Engineer: The target is a nuclear transport factor 2 family protein from Corallibacter: MDSKSVVQNYYNSNIEEITGNLNTFFHEDCCLHWNSSKGFLVLGFKELETFFNDLSSSYKQIRTEISHLLQEDNFVTTRYTTYGNTIENEDEEIALAHYMSIWEVKEGKLYKGYEISQLADDYALKINSFAEIKI

The starting nanobody, numbered sequentially along its chain, is: QVQLQESGGGLVQAGGSLRLSCTYSGQTSSILALGWFRQAPGKERETVATIAAGRPITQYADAVKGRFTISRDNAKDTVYLEMNSLKPEDTAVYYCASIRLSSPGDFKYNWGQGTQVTVSS

Here is the predicted structure of the unmutated complex.
Amino acid sequence: MDSKSVVQNYYNSNIEEITGNLNTFFHEDCCLHWNSSKGFLVLGFKELETFFNDLSSSYKQIRTEISHLLQEDNFVTTRYTTYGNTIENEDEEIALAHYMSIWEVKEGKLYKGYEISQLADDYALKINSFAEIKI
Amino acid sequence: QVQLQESGGGLVQAGGSLRLSCTYSGQTSSILALGWFRQAPGKERETVATIAAGRPITQYADAVKGRFTISRDNAKDTVYLEMNSLKPEDTAVYYCASIRLSSPGDFKYNWGQGTQVTVSS
């Protein structure tokens, strides 16, 4: 599976599948460098495990809508928005965050990630181009 | 919720050392990272150092690299900040925090009460 397909498969997977099979998606030595509007963290495999356990306890489902998915060698760049239904409001899908991510793929798994995120709050949703380009 | 309590602050001369401790308790299974932050008078709170909850993956502000060390003792639910070669610019209230997921794309912080560190020239 080429690197682009590895990353696309990850974003197309539901949170229960990722949570139950984290070692299928992430290299055991993985690190995600994540800059959000509220801070910066580096998450290893164990922290990603905690991350997905928390997500699966809060959200019924999360859908990723990719506008761009580009590959050079074993690096894959994605531009996307996440949408989700909370367990409390299963019938209402809301936008959660907009992302740019670069993943280095190693041994068919997500190895090193570099990611920036913007919350999909009311201001961010009034005007944007996240859904206009699909490659 | 996570409760955090700092200790170990005080007055120290420039070039000196201090060790800060922070005990945490409560709903700790959701913690992604622990960290030390500081706020000097008239300034915004800033990150000093963080440590991931699993493997001890650490990050440091440029101003403290090589001088400060963050560490954790999981048996005691305690995070430490070893501060060496202290400078007057390190004078601040130091806060311990736990960091968890708030929503996809965002973090939430639970803060301790803070401990004063004063470095005299």

Analyst: Every structure and outcome here is a computed prediction, with no binding measurements behind it.

Engineer: What does G105K, in the binder's CDR3, do?

Analyst: The mutant is predicted to bind worse than the starting design, which remains the incumbent. The glycine's backbone hydrogen bonds to target Y99 and S117. Lysine trades those bonds for contact with target L55 and L96, and binder D106 loses its salt bridge to target K38. A long, charged side chain probably fits poorly among these leucines.

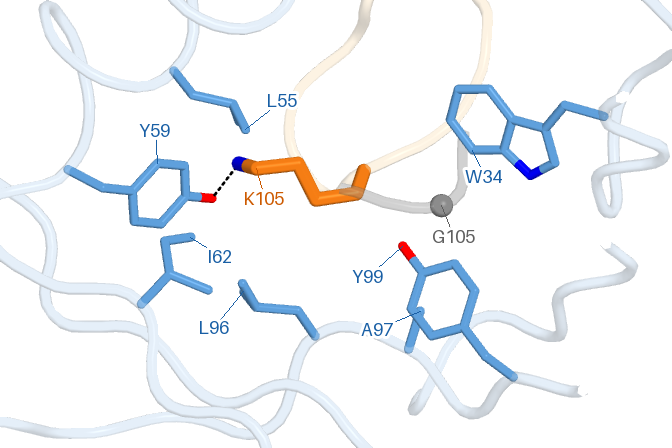
G105K among target W34, L55, L96 and Y99, with the old side chain gray, the new one orange and target residues blue. Dashes in these pictures mark polar contacts in a single prediction; some don't hold up in repeat predictions, and the text doesn't count them.

Engineer: How about P104T with F107L, in the same loop?

Analyst: Predicted binding is essentially unchanged, so neither is kept. Threonine only grazes the target where proline rests against L55, Y59 and L96. Leucine holds target W34, G39 and L41 but gives up S36 and F40. New hydrogen bonds from binder S103 and D106 may offset the losses.

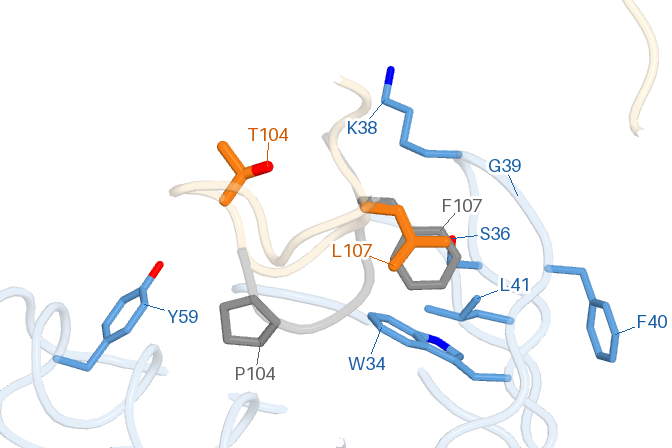
P104T and F107L with target W34, G39, F40, L41 and Y59.

Engineer: And G54Y in CDR2, together with F107W?

Analyst: The modelled interface improves, and this mutant becomes the incumbent. Tyrosine keeps the backbone hydrogen bond to target E47 and adds packing against K46 and E47 on the target's helix. Tryptophan retains the phenylalanine's contacts and also reaches target K38, with a backbone hydrogen bond. Both larger residues plausibly cover more surface, but this pair alone cannot divide the credit.

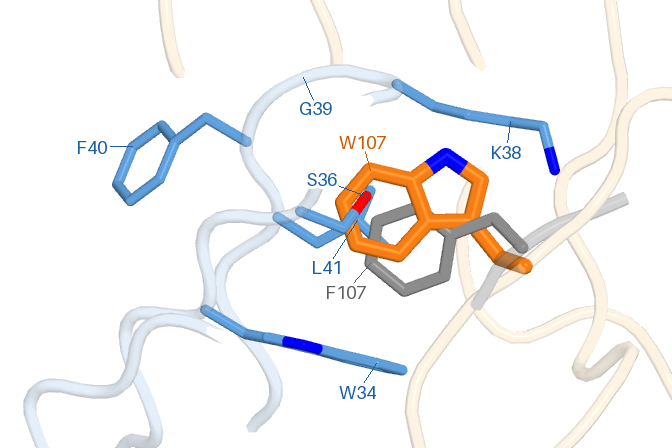
F107W beside target W34, S36 and K38 through L41.

Engineer: What if L32V in CDR1 is combined with G105N?

Analyst: That is expected to be a much weaker binder than the incumbent. Valine touches target L43, E47 and T50 but lets go of F51. Asparagine lies against target A97 and Y99 without the glycine's backbone bonds to Y99 and S117. Either loss could matter.

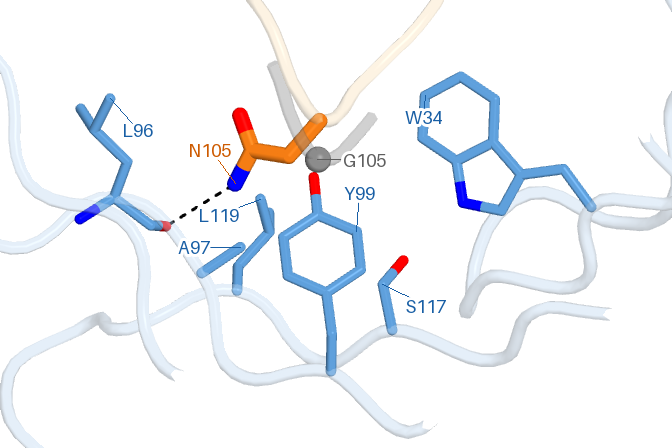
G105N near target L96, A97, Y99 and S117.

Engineer: How do G105L and Y109E fare, both in CDR3?

Analyst: Together they are predicted to diminish binding. Leucine finds hydrophobic partners in target L55, L96 and Y99, but again the glycine's backbone bonds disappear. Glutamate replaces a hydrogen bond to the backbone of target K38 with a salt bridge to that residue. The new contacts apparently do not repay the old ones.

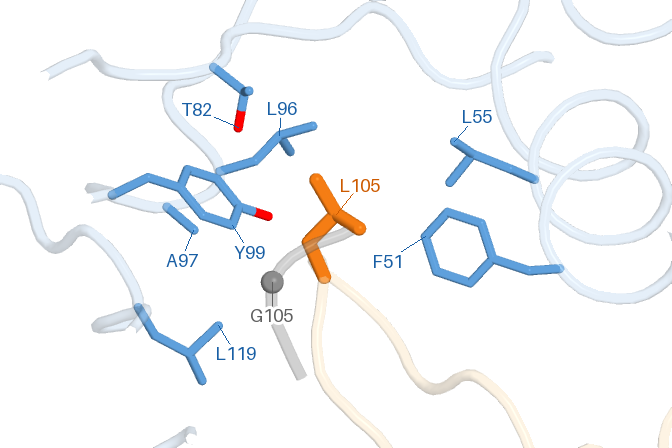
G105L with target L55, L96, A97 and Y99.

Engineer: What about I99V with L101I, earlier in CDR3?

Analyst: The modelled interface holds about level, and the incumbent stays. Valine still meets target L41, while isoleucine keeps target W34, F51, D54 and L55. This largely hydrophobic patch seems to accept similar aliphatic side chains.

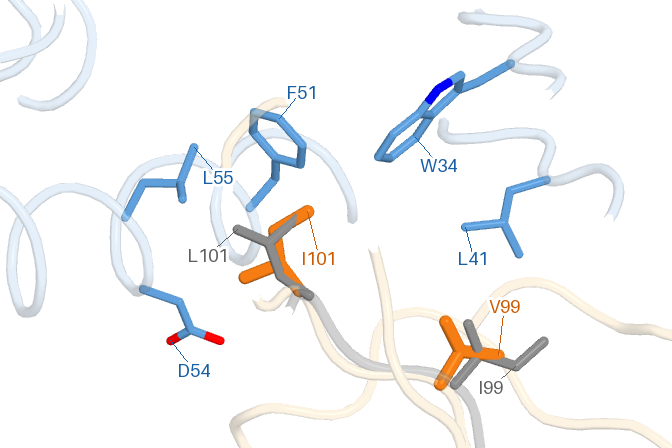
I99V and L101I against target W34, L41, F51, D54 and L55.

Engineer: What happens with W107D?

Analyst: Binding is predicted to be far worse. Tryptophan spreads across target W34, S36 and K38 through L41, whereas the aspartate mutant cannot be placed reliably, so its contacts are unknown. A small, charged group is presumably a poor substitute for that broad nonpolar cover.

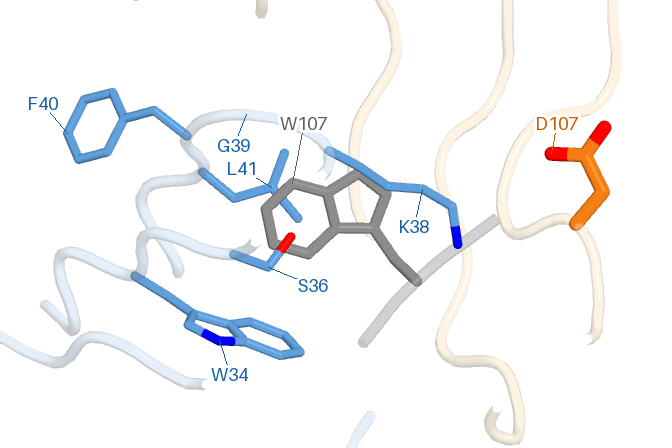
W107D laid onto the earlier design's pose, with target W34, S36 and K38 through L41.

Engineer: And P104S?

Analyst: The modelled interface deteriorates sharply. Proline nestles against target L55, Y59 and L96, with a backbone hydrogen bond to Y99; serine only brushes Y59. Neighbouring binder G105 also loses its bonds to target Y99 and S117. Proline may both fill this site and shape the loop, although the earlier threonine pair shows that it can sometimes be replaced.

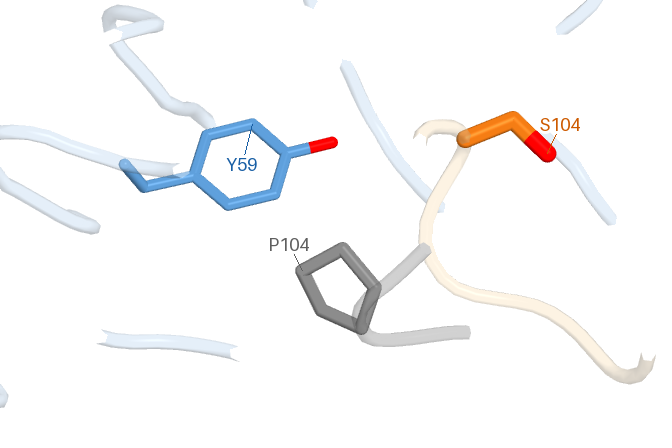
P104S near target Y59, with the old binder laid onto the new pose.

Engineer: How does G105Y compare with the incumbent?

Analyst: It is expected to be a weaker binder. Tyrosine contacts target L96, A97 and L119 and preserves the backbone bond to S117, but the bond to Y99 goes. I infer that having no side chain lets the loop sit closest to these target strands.

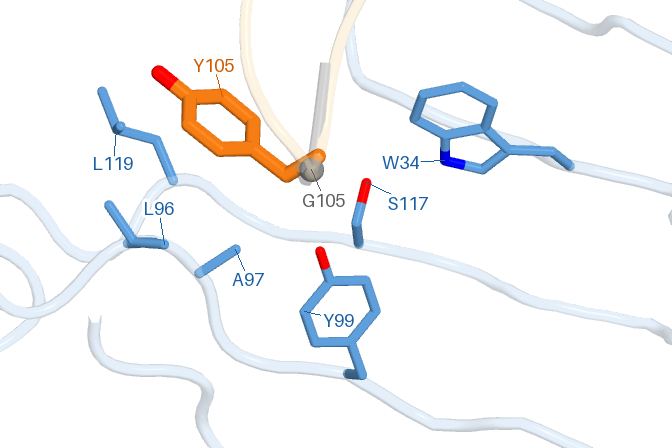
G105Y among target L96, A97, Y99, S117 and L119.

Engineer: What does P104R do?

Analyst: It is predicted to diminish binding. Despite its length, arginine makes only glancing contact with target Y59, L96 and L119, and the proline's backbone bond to target Y99 is gone. A flexible, charged chain seems unable to reproduce the ring's compact fit.

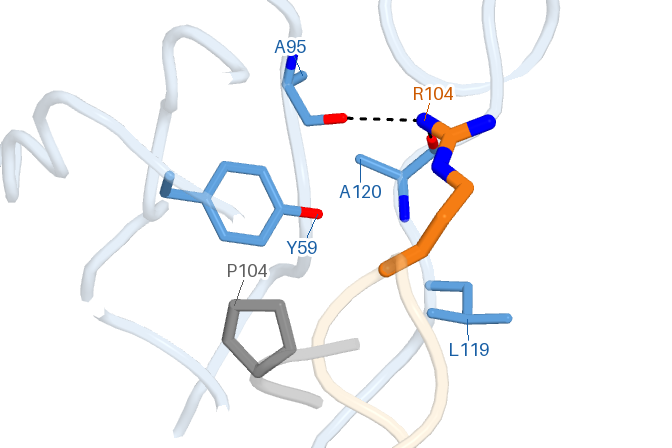
P104R near target Y59, A95, L119 and A120, with the old binder laid onto the new pose.

Engineer: Back in CDR1, what about L32Y?

Analyst: This mutant is predicted to bind much worse. Tyrosine keeps the leucine's contacts with target T50 and F51 and even adds a hydrogen bond to the F51 backbone. Elsewhere, binder P104 loses its bond to target Y99. The ring may shift how the binder sits, but the contacts do not explain so large a drop.

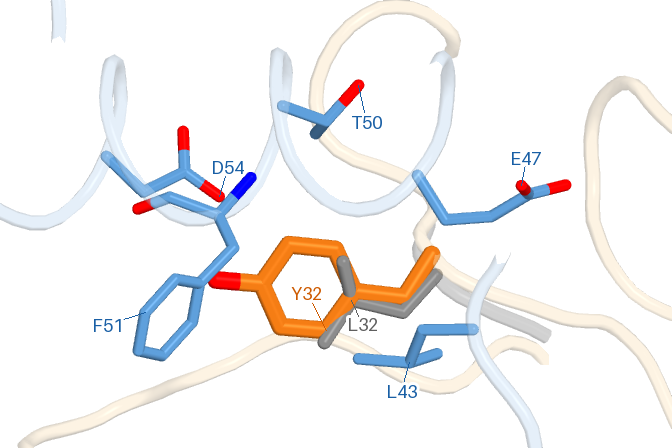
L32Y beside target L43, E47, T50, F51 and D54.

Engineer: And L32H paired with L101F?

Analyst: The modelled interface deteriorates badly. Histidine stays on target T50 and F51, adding hydrogen bonds to D54 and the F51 backbone. Phenylalanine keeps target W34 and F51 but exchanges D54 and L55 for L41 and L43. Meanwhile, binder P104, G105 and D106 lose bonds to target Y99, S117 and S36, respectively. The rings may displace CDR3, though neither can be blamed alone.

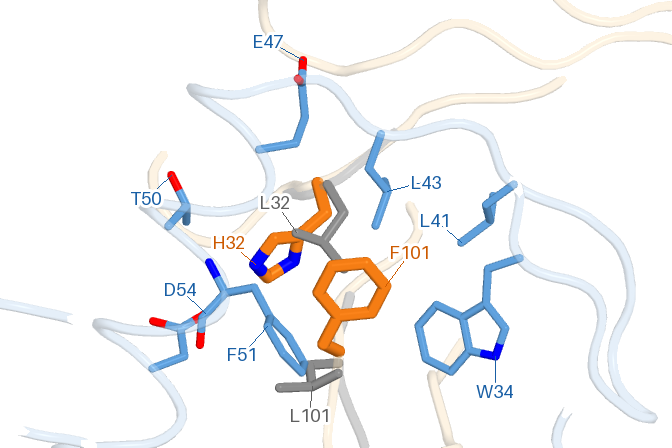
L32H and L101F with target W34, L41, L43, T50, F51 and D54.

Engineer: What comes of W107L?

Analyst: Predicted binding stays about the same, and the incumbent keeps its tryptophan. Leucine still covers target W34, K38, G39 and L41. Some CDR3 hydrogen bonds vanish, while binder R100 gains a salt bridge to target D54. Set beside aspartate, this suggests that hydrophobic character matters more here than ring size.

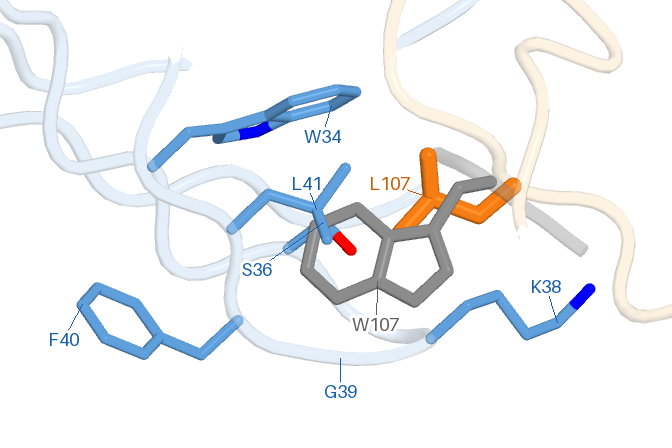
W107L against target W34, K38, G39 and L41.

Engineer: In CDR2, how does Y54T fare?

Analyst: The expected result is a weaker binder. Threonine keeps contact with target K46 and the backbone bond to E47, and swaps packing on E47 for another hydrogen bond. Binder R55 loses its own backbone bond to that glutamate. The tyrosine's broad face probably serves this helix better than a small polar group.

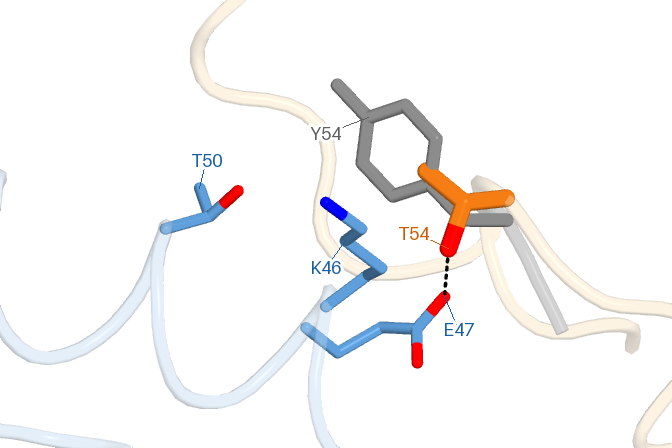
Y54T beside target K46, E47 and T50.

Engineer: What about Y54W with P104V?

Analyst: The pair is predicted to bind worse. Tryptophan makes the same contacts as tyrosine with target K46 and E47. Valine loses target L55 but touches Y59, I62, T82, L96 and Y99, keeping the backbone bond to Y99. These contacts give no clear reason for the decline, and either mutation could be responsible.

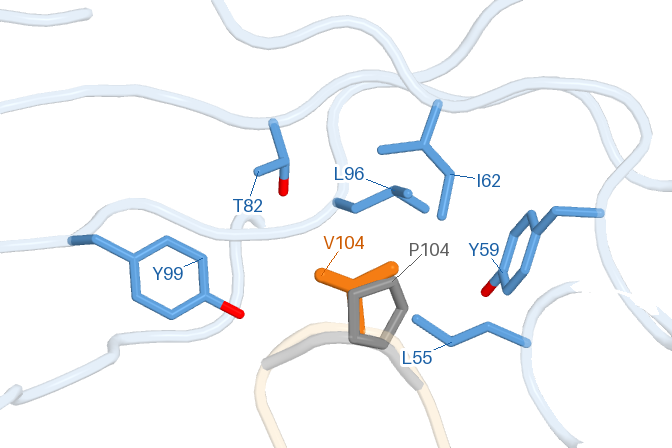
P104V among target L55, Y59, I62, T82, L96 and Y99.

Engineer: What does R55D do in CDR2?

Analyst: It is predicted to boost binding, making this mutant the incumbent. Arginine touches only target E47. Aspartate keeps that contact and its backbone bond, adds target G44 and K46, and hydrogen bonds to the backbone of F45 and K46. Backbone amides exposed at the start of a helix suit a short carboxylate, which probably outweighs the nearby negative charge of E47.

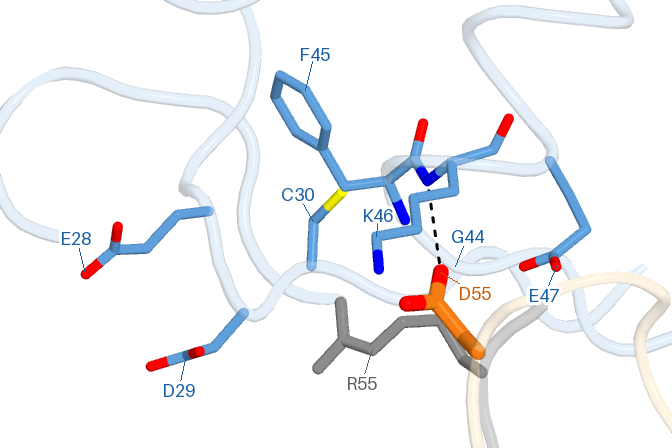
R55D with target D29, G44, F45, K46 and E47.

Engineer: How about S30K in CDR1 with L101W?

Analyst: The modelled interface deteriorates. Serine hardly reaches the target, whereas lysine forms a salt bridge with D54. Tryptophan extends to target D54, S58 and Y59 but leaves W34, and binder P104 and D106 lose hydrogen bonds to target Y99 and S36. Bulk at binder position 101 may unsettle CDR3, but its effect is not isolated.

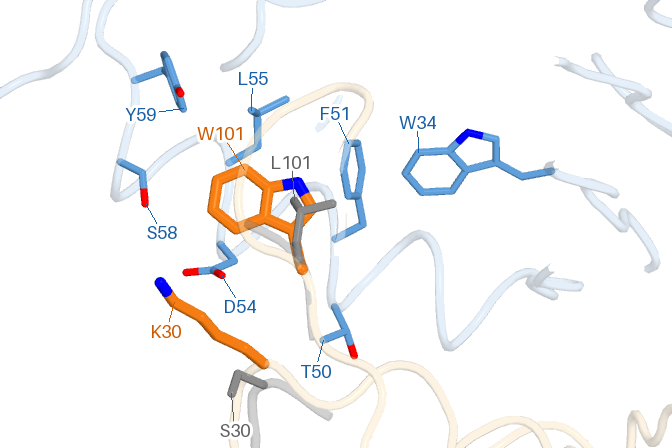
S30K and L101W near target W34, F51, D54, L55, S58 and Y59.

Engineer: And D55F?

Analyst: That mutant is expected to be a weaker binder. Phenylalanine lies against target C31, V42 and G44 and keeps the backbone bond to E47, but it cannot make the aspartate's hydrogen bonds to target F45 and K46. Those polar contacts appear to be worth more than added hydrophobic surface.

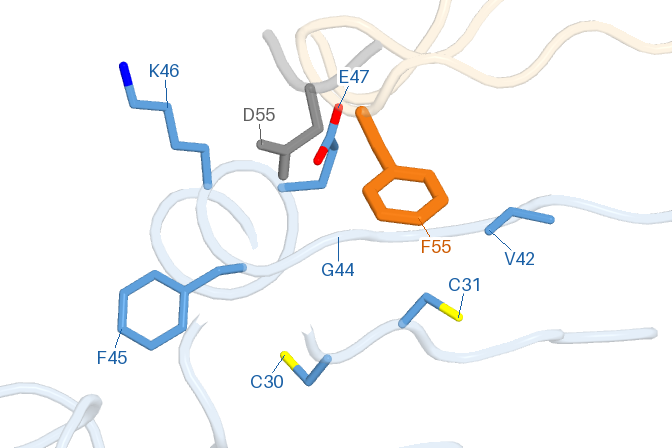
D55F beside target C31, V42 and G44 through E47.

Engineer: Which design is best overall?

Analyst: The one carrying G54Y, R55D and F107W. It is predicted to bind far better than the start, and its interface is modelled with confidence. Its sequence is: QVQLQESGGGLVQAGGSLRLSCTYSGQTSSILALGWFRQAPGKERETVATIAAYDPITQYADAVKGRFTISRDNAKDTVYLEMNSLKPEDTAVYYCASIRLSSPGDWKYNWGQGTQVTVSS

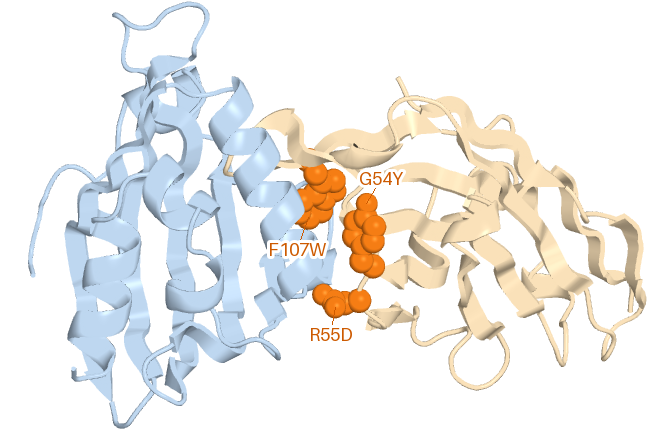
The whole final complex, with the target pale blue, the binder pale orange and the side chains of G54Y, R55D and F107W as orange spheres.

Engineer: So what does this target want from a binder?

Analyst: In CDR2, the predictions favor tyrosine at 54 against target K46, and aspartate at 55 bonding to the start of the target's helix. In CDR1, they favor leucine at 32 against target T50 and F51.

In CDR3, they favor aliphatic residues at 99 and 101, over target L41, W34, F51 and L55, and a hydrophobic residue at 107, where leucine does about as well as tryptophan. Proline at 104 and glycine at 105 support backbone bonds to target Y99 and S117, while binder D106 and Y109 engage target K38.

They argue against any side chain at binder position 105, serine or arginine at 104, aspartate at 107, threonine at 54 and phenylalanine at 55. Rings at 32 and 101 also fare poorly, though the evidence at 101 comes only from paired mutations. Extra contacts are not predicted to help when they come at the cost of the CDR3 backbone's hydrogen bonds.